# A nanobody against a ketosteroid isomerase-like protein

A surface that mixes charged, polar and oily groups poses a problem of compensation: a binder gains by covering hydrocarbon, but pays for each polar group it strips of water and leaves unpaired. This site, on a ketosteroid isomerase-like protein from Actinomycetes, presented such a mixture across helices, loops and strands.

Target sequence: MSNHTEFITRYSRFIESTMLDEEAFVAGLPDYITDESVLVEPESLFGRLVGFQGWKQWRQAAADMAVRTGVSFTSSGSEFFENGDTVLHTYDVEFSARENYPDGWRTSLVERYDFADGKIARLTEYYADTAAFLAFLA

Starting nanobody (VHH): EVQLVESGGGLVQPGRSLTLSCAASGSDFDEYWTGWYRQAPGKQRELVAAISNRKTVYADSVKGRFTISRDNAKNSIYLQMNSLRPEDTALYYCARIAFTFGGRSYWGQGTQVTVSS

All structures and binding effects described here were predicted by computation rather than measured. Residues are numbered sequentially along each chain, not by an antibody scheme. Each mutant was made from, and compared with, the best design up to that point, called the reference.

## 1. A50F and F101K

Together, A50F and F101K produced far looser predicted binding than the reference. Binder Ala50, in CDR2, had grazed target Leu20, while Phe101, in CDR3, had lain against target Phe73, Tyr91, Val93 and Leu109. The mutant could not be placed reliably. Burying a charge among hydrophobic residues may have been costly, but so may the added bulk at position 50.

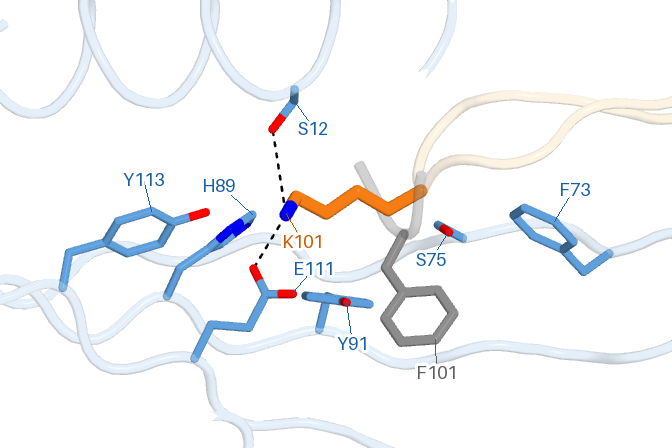
F101K near target Phe73, Tyr91 and Glu111, with the old side chain gray, the new one orange and target residues blue. The close-ups each come from a single predicted structure, whose polar contacts are dashed; the discussion ignores those that don't recur across predictions.

## 2. W33I

Next to the reference, the W33I mutant was predicted to bind far worse. In CDR1, Trp33 had covered target Ser17 and Leu20 and hydrogen-bonded to the backbone of Glu16 and Ser17. No dependable complex emerged for isoleucine, which lacks both the broad ring and the hydrogen-bond donor. Either loss could have mattered.

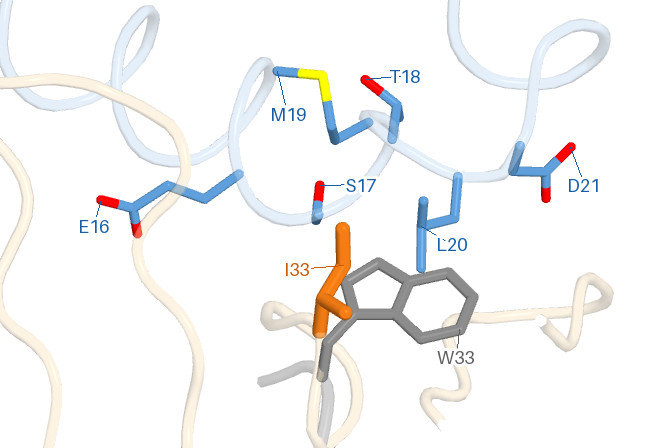
W33I beside target Glu16, Ser17 and Leu20.

## 3. K55M

With K55M introduced, the computed affinity fell. Lys55 of CDR2 had rested against target Asp21, whereas the mutant's binding geometry was uncertain. Methionine has similar reach but no charge, suggesting that attraction to the carboxylate had been useful.

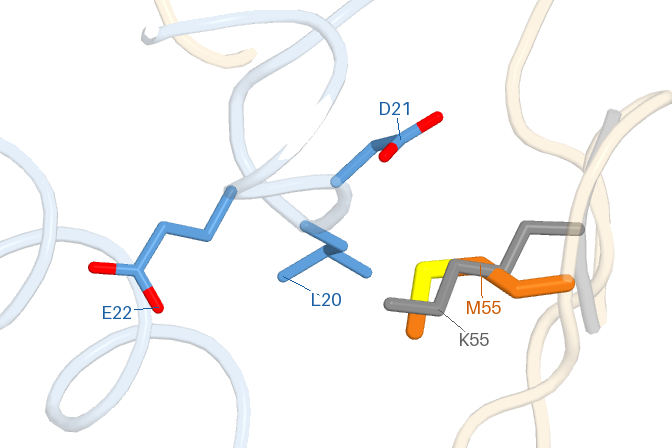
K55M near target Leu20, Asp21 and Glu22.

## 4. K55N and S105Y

The modelled interaction suffered greatly with K55N and S105Y. The pair removed the lysine beside target Asp21 and the CDR3 serine hydroxyl that had bonded to the backbone of target Phe73. With no trustworthy structure for the mutant, the damage could not be divided between lost charge and added bulk.

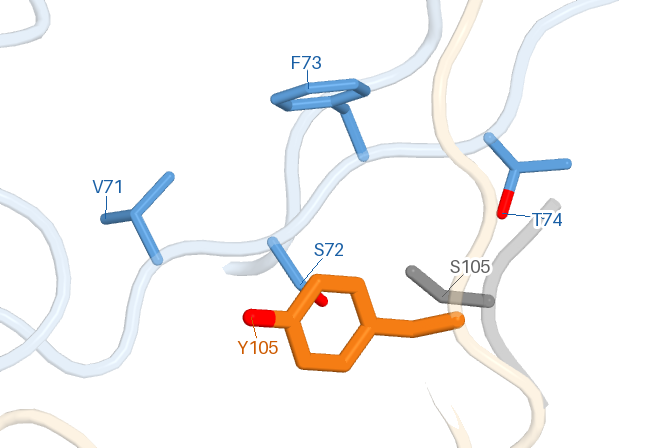
S105Y, laid onto the earlier design's pose, beside target Ser72, Phe73 and Thr74.

## 5. F99M

F99M produced looser predicted binding than the reference. Phe99 of CDR3 had nestled among target Glu16, Met19, Leu20 and Ala66. The methionine's contacts could not be established, but a flexible chain probably filled this space less well than a rigid ring.

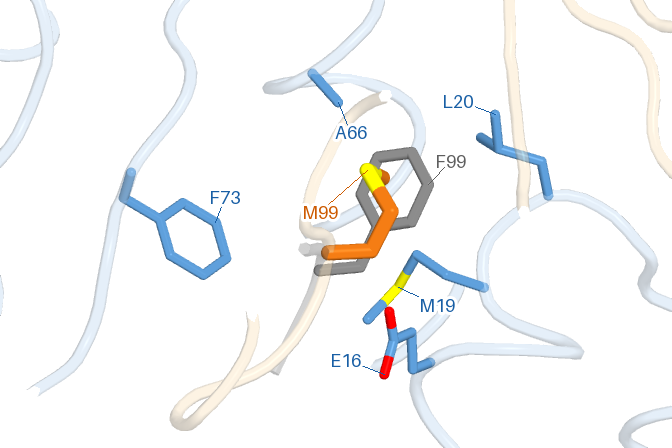
F99M among target Glu16, Met19, Leu20 and Ala66.

## 6. W33I and F101Y

The mutant carrying W33I and F101Y was expected to bind worse than the reference. It gave up the indole beside target Ser17 and Leu20, added a hydroxyl to the ring facing target Tyr91, and yielded no convincing arrangement. The penalty was smaller than for W33I alone, a difference the contacts did not explain.

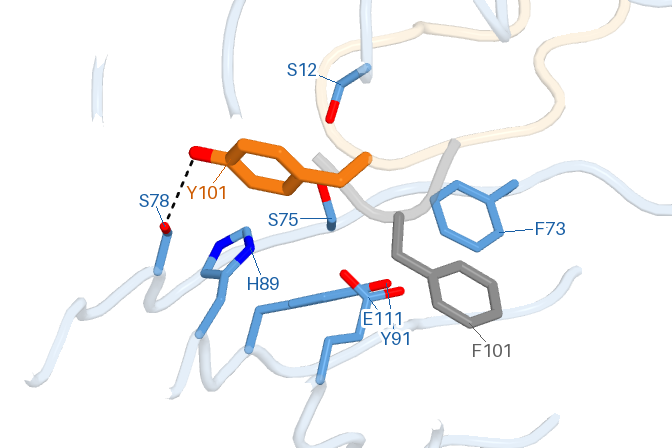
F101Y in the double mutant, near target Phe73, Ser78, His89 and Tyr91.

## 7. F101Y

With F101Y alone, predicted affinity held about steady. The ring kept target Tyr91 but exchanged Phe73, Val93 and Leu109 for His89 and Ser78, hydrogen-bonding to the latter. A backbone bond to target Ser75 passed from binder residue 101 to Gly102, and binder Val57 left target Leu20. Gains and losses apparently cancelled, and the reference was retained.

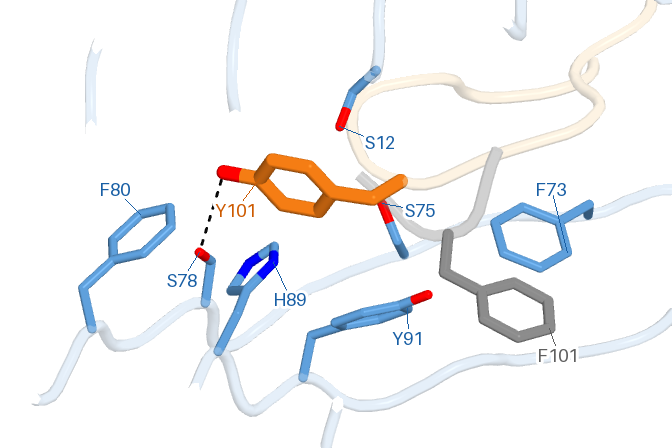
F101Y with target Ser75, Ser78, His89 and Tyr91.

## 8. W33Y and T100Y

The computed interaction suffered when W33Y was combined with T100Y. Binder Trp33 had bonded to the target backbone, and Thr100 of CDR3 had touched target Ile15 and Glu16. The new contacts remained unresolved. Tyrosine might have been an imperfect substitute for the indole, too large a replacement for threonine, or both.

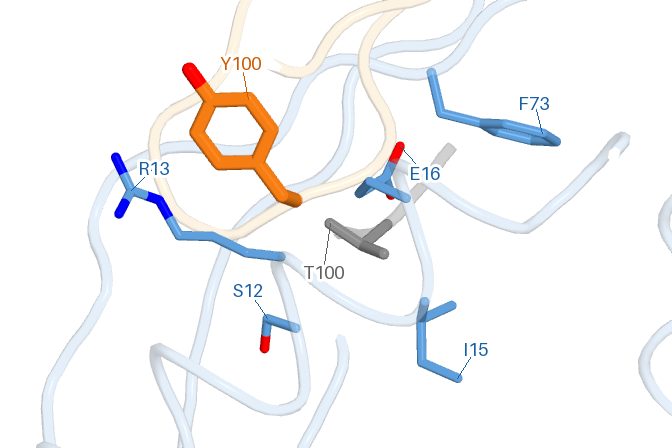
T100Y near target Arg13, Ile15 and Glu16.

## 9. A98P

A98P produced much looser modelled binding than the reference. Binder Ala98 had only brushed target Glu16 and Phe73, yet the mutant had no well-defined placement. Proline restricts the backbone and removes its amide hydrogen, so distortion of CDR3 seemed likelier than the loss of a direct contact.

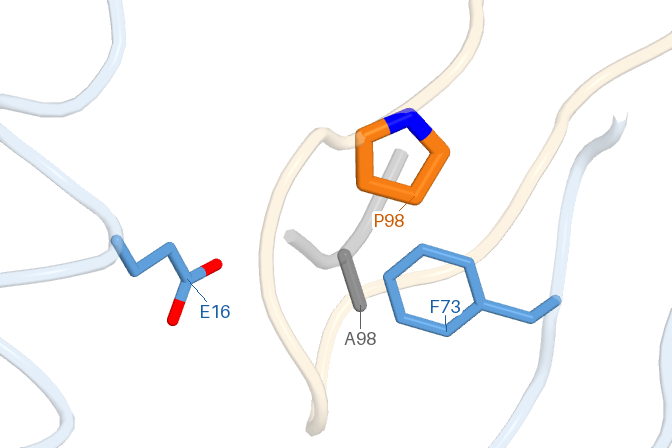
A98P with target Glu16 and Phe73.

## 10. E31D

The E31D mutant was predicted to bind about as well as the reference, and was not carried forward. Glu31 of CDR1 had made no lasting contact, and aspartate only skimmed target Ser17. Shortening a peripheral side chain while keeping its charge apparently mattered little.

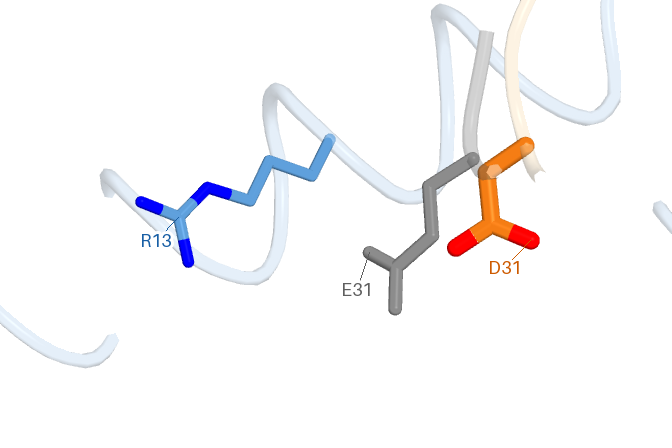
E31D and target Arg13.

## 11. K55N

With K55N introduced alone, the expected affinity fell. Binder Lys55 had lain against target Asp21, and the mutant could not be positioned with any assurance. Both a polar and a nonpolar neutral replacement had now lost ground, pointing to a role for the charge. The larger loss in mutant 4 implied that S105Y had carried its own cost.

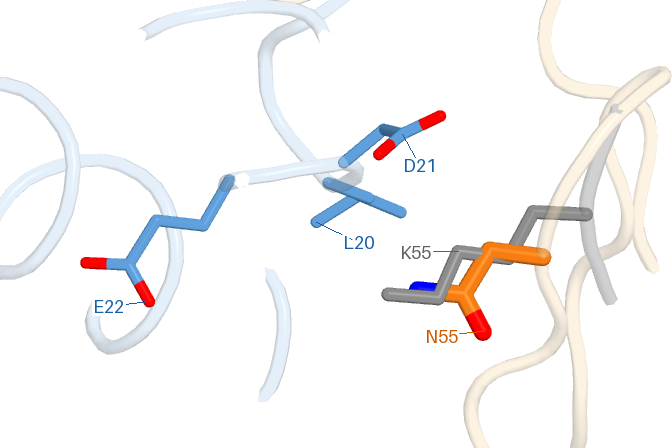
K55N near target Leu20, Asp21 and Glu22.

## 12. G103S

The predicted interaction benefited from G103S, and this mutant became the reference. Residue 103 of CDR3 lost its bond to the backbone of target Ser75, though its own backbone kept another hydrogen bond to that residue. Meanwhile, binder Ser105 gained a backbone-to-backbone bond with target Phe73. Serine is less flexible than glycine and may have settled the loop against the target strand.

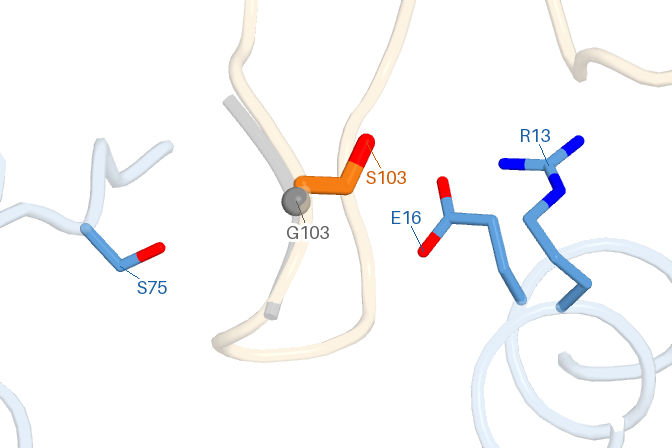
G103S near target Arg13, Glu16 and Ser75.

## 13. T56A and R104Q

T56A and R104Q together produced tighter computed binding than the reference, and both were kept. Position 56 of CDR2 made no persistent contact before or after, and Gln104 of CDR3 leaned on target Thr74 as arginine had. A backbone bond to target Ser75 moved from binder Phe101 to Gly102, and binder Thr100 lost its packing against target Glu16. These shifts neither explained the gain nor showed which substitution caused it.

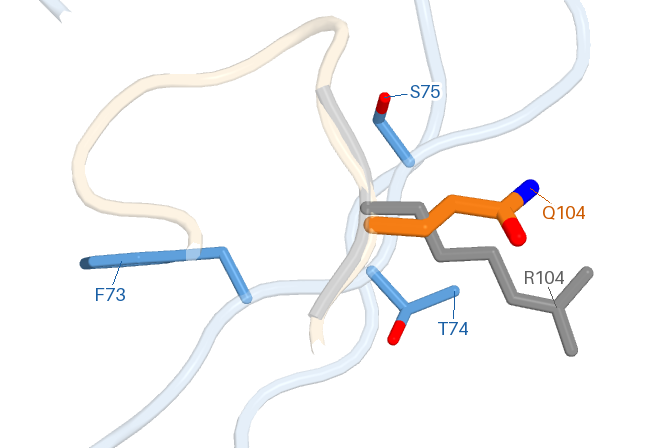
R104Q beside target Phe73, Thr74 and Ser75.

## 14. F101L

The F101L mutant was predicted to bind better than the reference, and replaced it. By this stage binder Phe101 had been packing only against target Tyr91, whereas leucine also reached Phe73, Phe95, Leu109 and Phe133. Its compact, branched shape probably suited this hydrophobic cluster better than a flat ring.

Elsewhere, binder Tyr37 gained a hydrogen bond to the backbone of target Ala66, binder Ala98 settled against target Phe73, and binder Thr100 shifted from target Ile15 to Glu16.

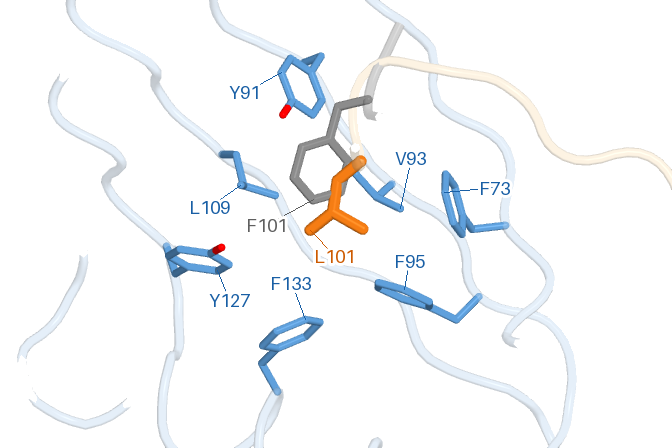
F101L among target Phe73, Tyr91, Phe95, Leu109 and Phe133.

## 15. G102S

With G102S introduced, modelled affinity was essentially unchanged, so glycine stayed. The backbone of binder Gly102 had bonded to target Ser75 and Tyr91. Serine kept the first bond and replaced the second with packing on Tyr91, while binder Thr100 regained target Ile15. The exchange appeared to be an even one.

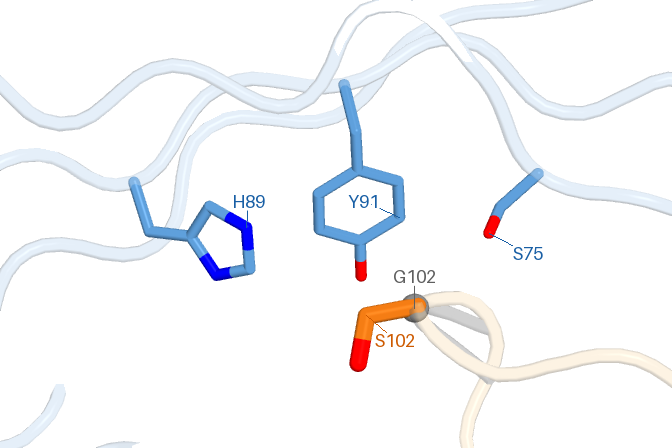
G102S near target Ser75, His89 and Tyr91.

## 16. A98R and L101Y

The predicted interaction suffered severely with A98R and L101Y. Binder residue 98 turned from target Phe73 to Glu16. Tyr101 kept target Tyr91 but left the rest of leucine's cluster for Ser12, Phe80 and His89. Binder Tyr37, Gly102 and Ser103 lost hydrogen bonds, although Tyr32, Trp33 and Thr100 gained contacts around target Ile15 and Glu16. The larger side chains may have displaced CDR3, but neither could be blamed alone.

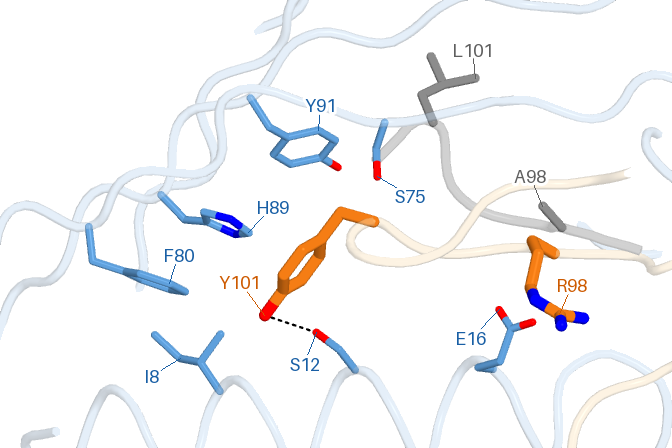
L101Y and A98R, with the old binder laid onto the new pose, near target Glu16, Phe80, His89 and Tyr91.

## 17. S105R

S105R produced far looser predicted binding than the reference. Arginine preserved the backbone pairing with target Phe73 and packed against that residue, but lost the bond made by the serine hydroxyl. It bonded instead to the backbone of target Ala66 and Val71. Binder Tyr37 lost its hold on target Ala66 and Gly70, and binder Leu47 its backbone bond to target Val67. The long side chain seemed to have won its contacts at the framework's expense.

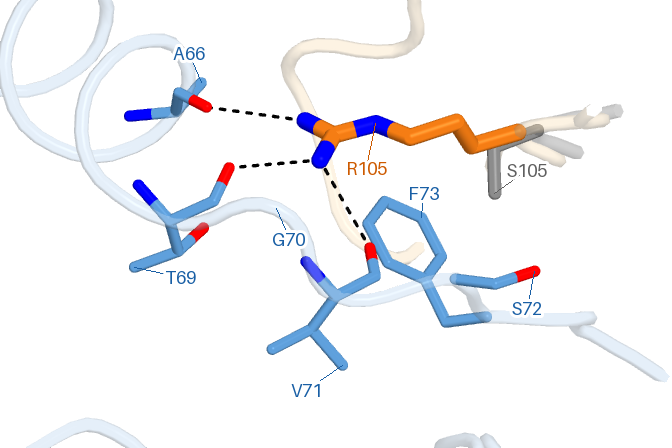
S105R near target Ala66, Gly70, Val71 and Phe73.

## What the target wanted from a binder

The best design was mutant 14, which carried T56A, F101L, G103S and R104Q. It was predicted to bind far better than the starting nanobody, through a confidently modelled interface.

Final sequence: EVQLVESGGGLVQPGRSLTLSCAASGSDFDEYWTGWYRQAPGKQRELVAAISNRKAVYADSVKGRFTISRDNAKNSIYLQMNSLRPEDTALYYCARIAFTLGSQSYWGQGTQVTVSS

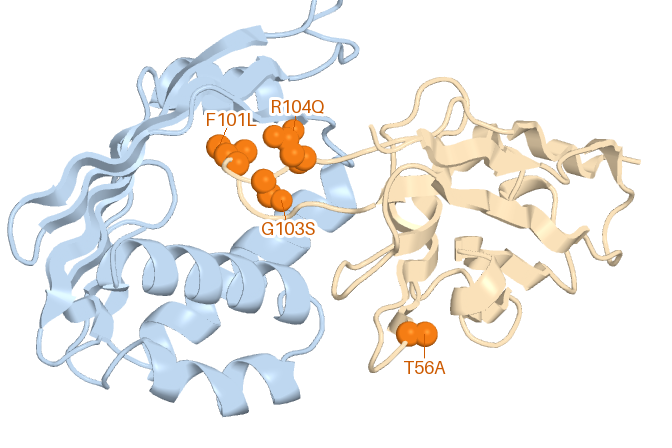
The final complex, with the target pale blue, the binder pale orange and the side chains that differ from the start as orange spheres.

The predictions favored a CDR3 that combined hydrophobic fit with hydrogen bonding along the target strand from Phe73 to Ser75. Leucine did best at binder position 101, within the cluster around target Phe73, Tyr91 and Leu109, while phenylalanine was preferred to methionine at 99. Serine was favored over glycine at 103, and a small hydroxyl side chain suited 105, apparently leaving framework Tyr37 and Leu47 room to reach the target. Binder Ala56 and Gln104 were supported only as a pair, and positions 31 and 102 tolerated the small changes tried.

Facing the target stretch from Glu16 to Asp21, the predictions favored tryptophan at binder position 33, with its broad surface and hydrogen-bond donor, and a positive charge at 55, next to the salt bridge between binder Arg54 and target Asp21. They argued against replacing that tryptophan, neutralizing that lysine, placing proline at 98 or adding bulk at 105.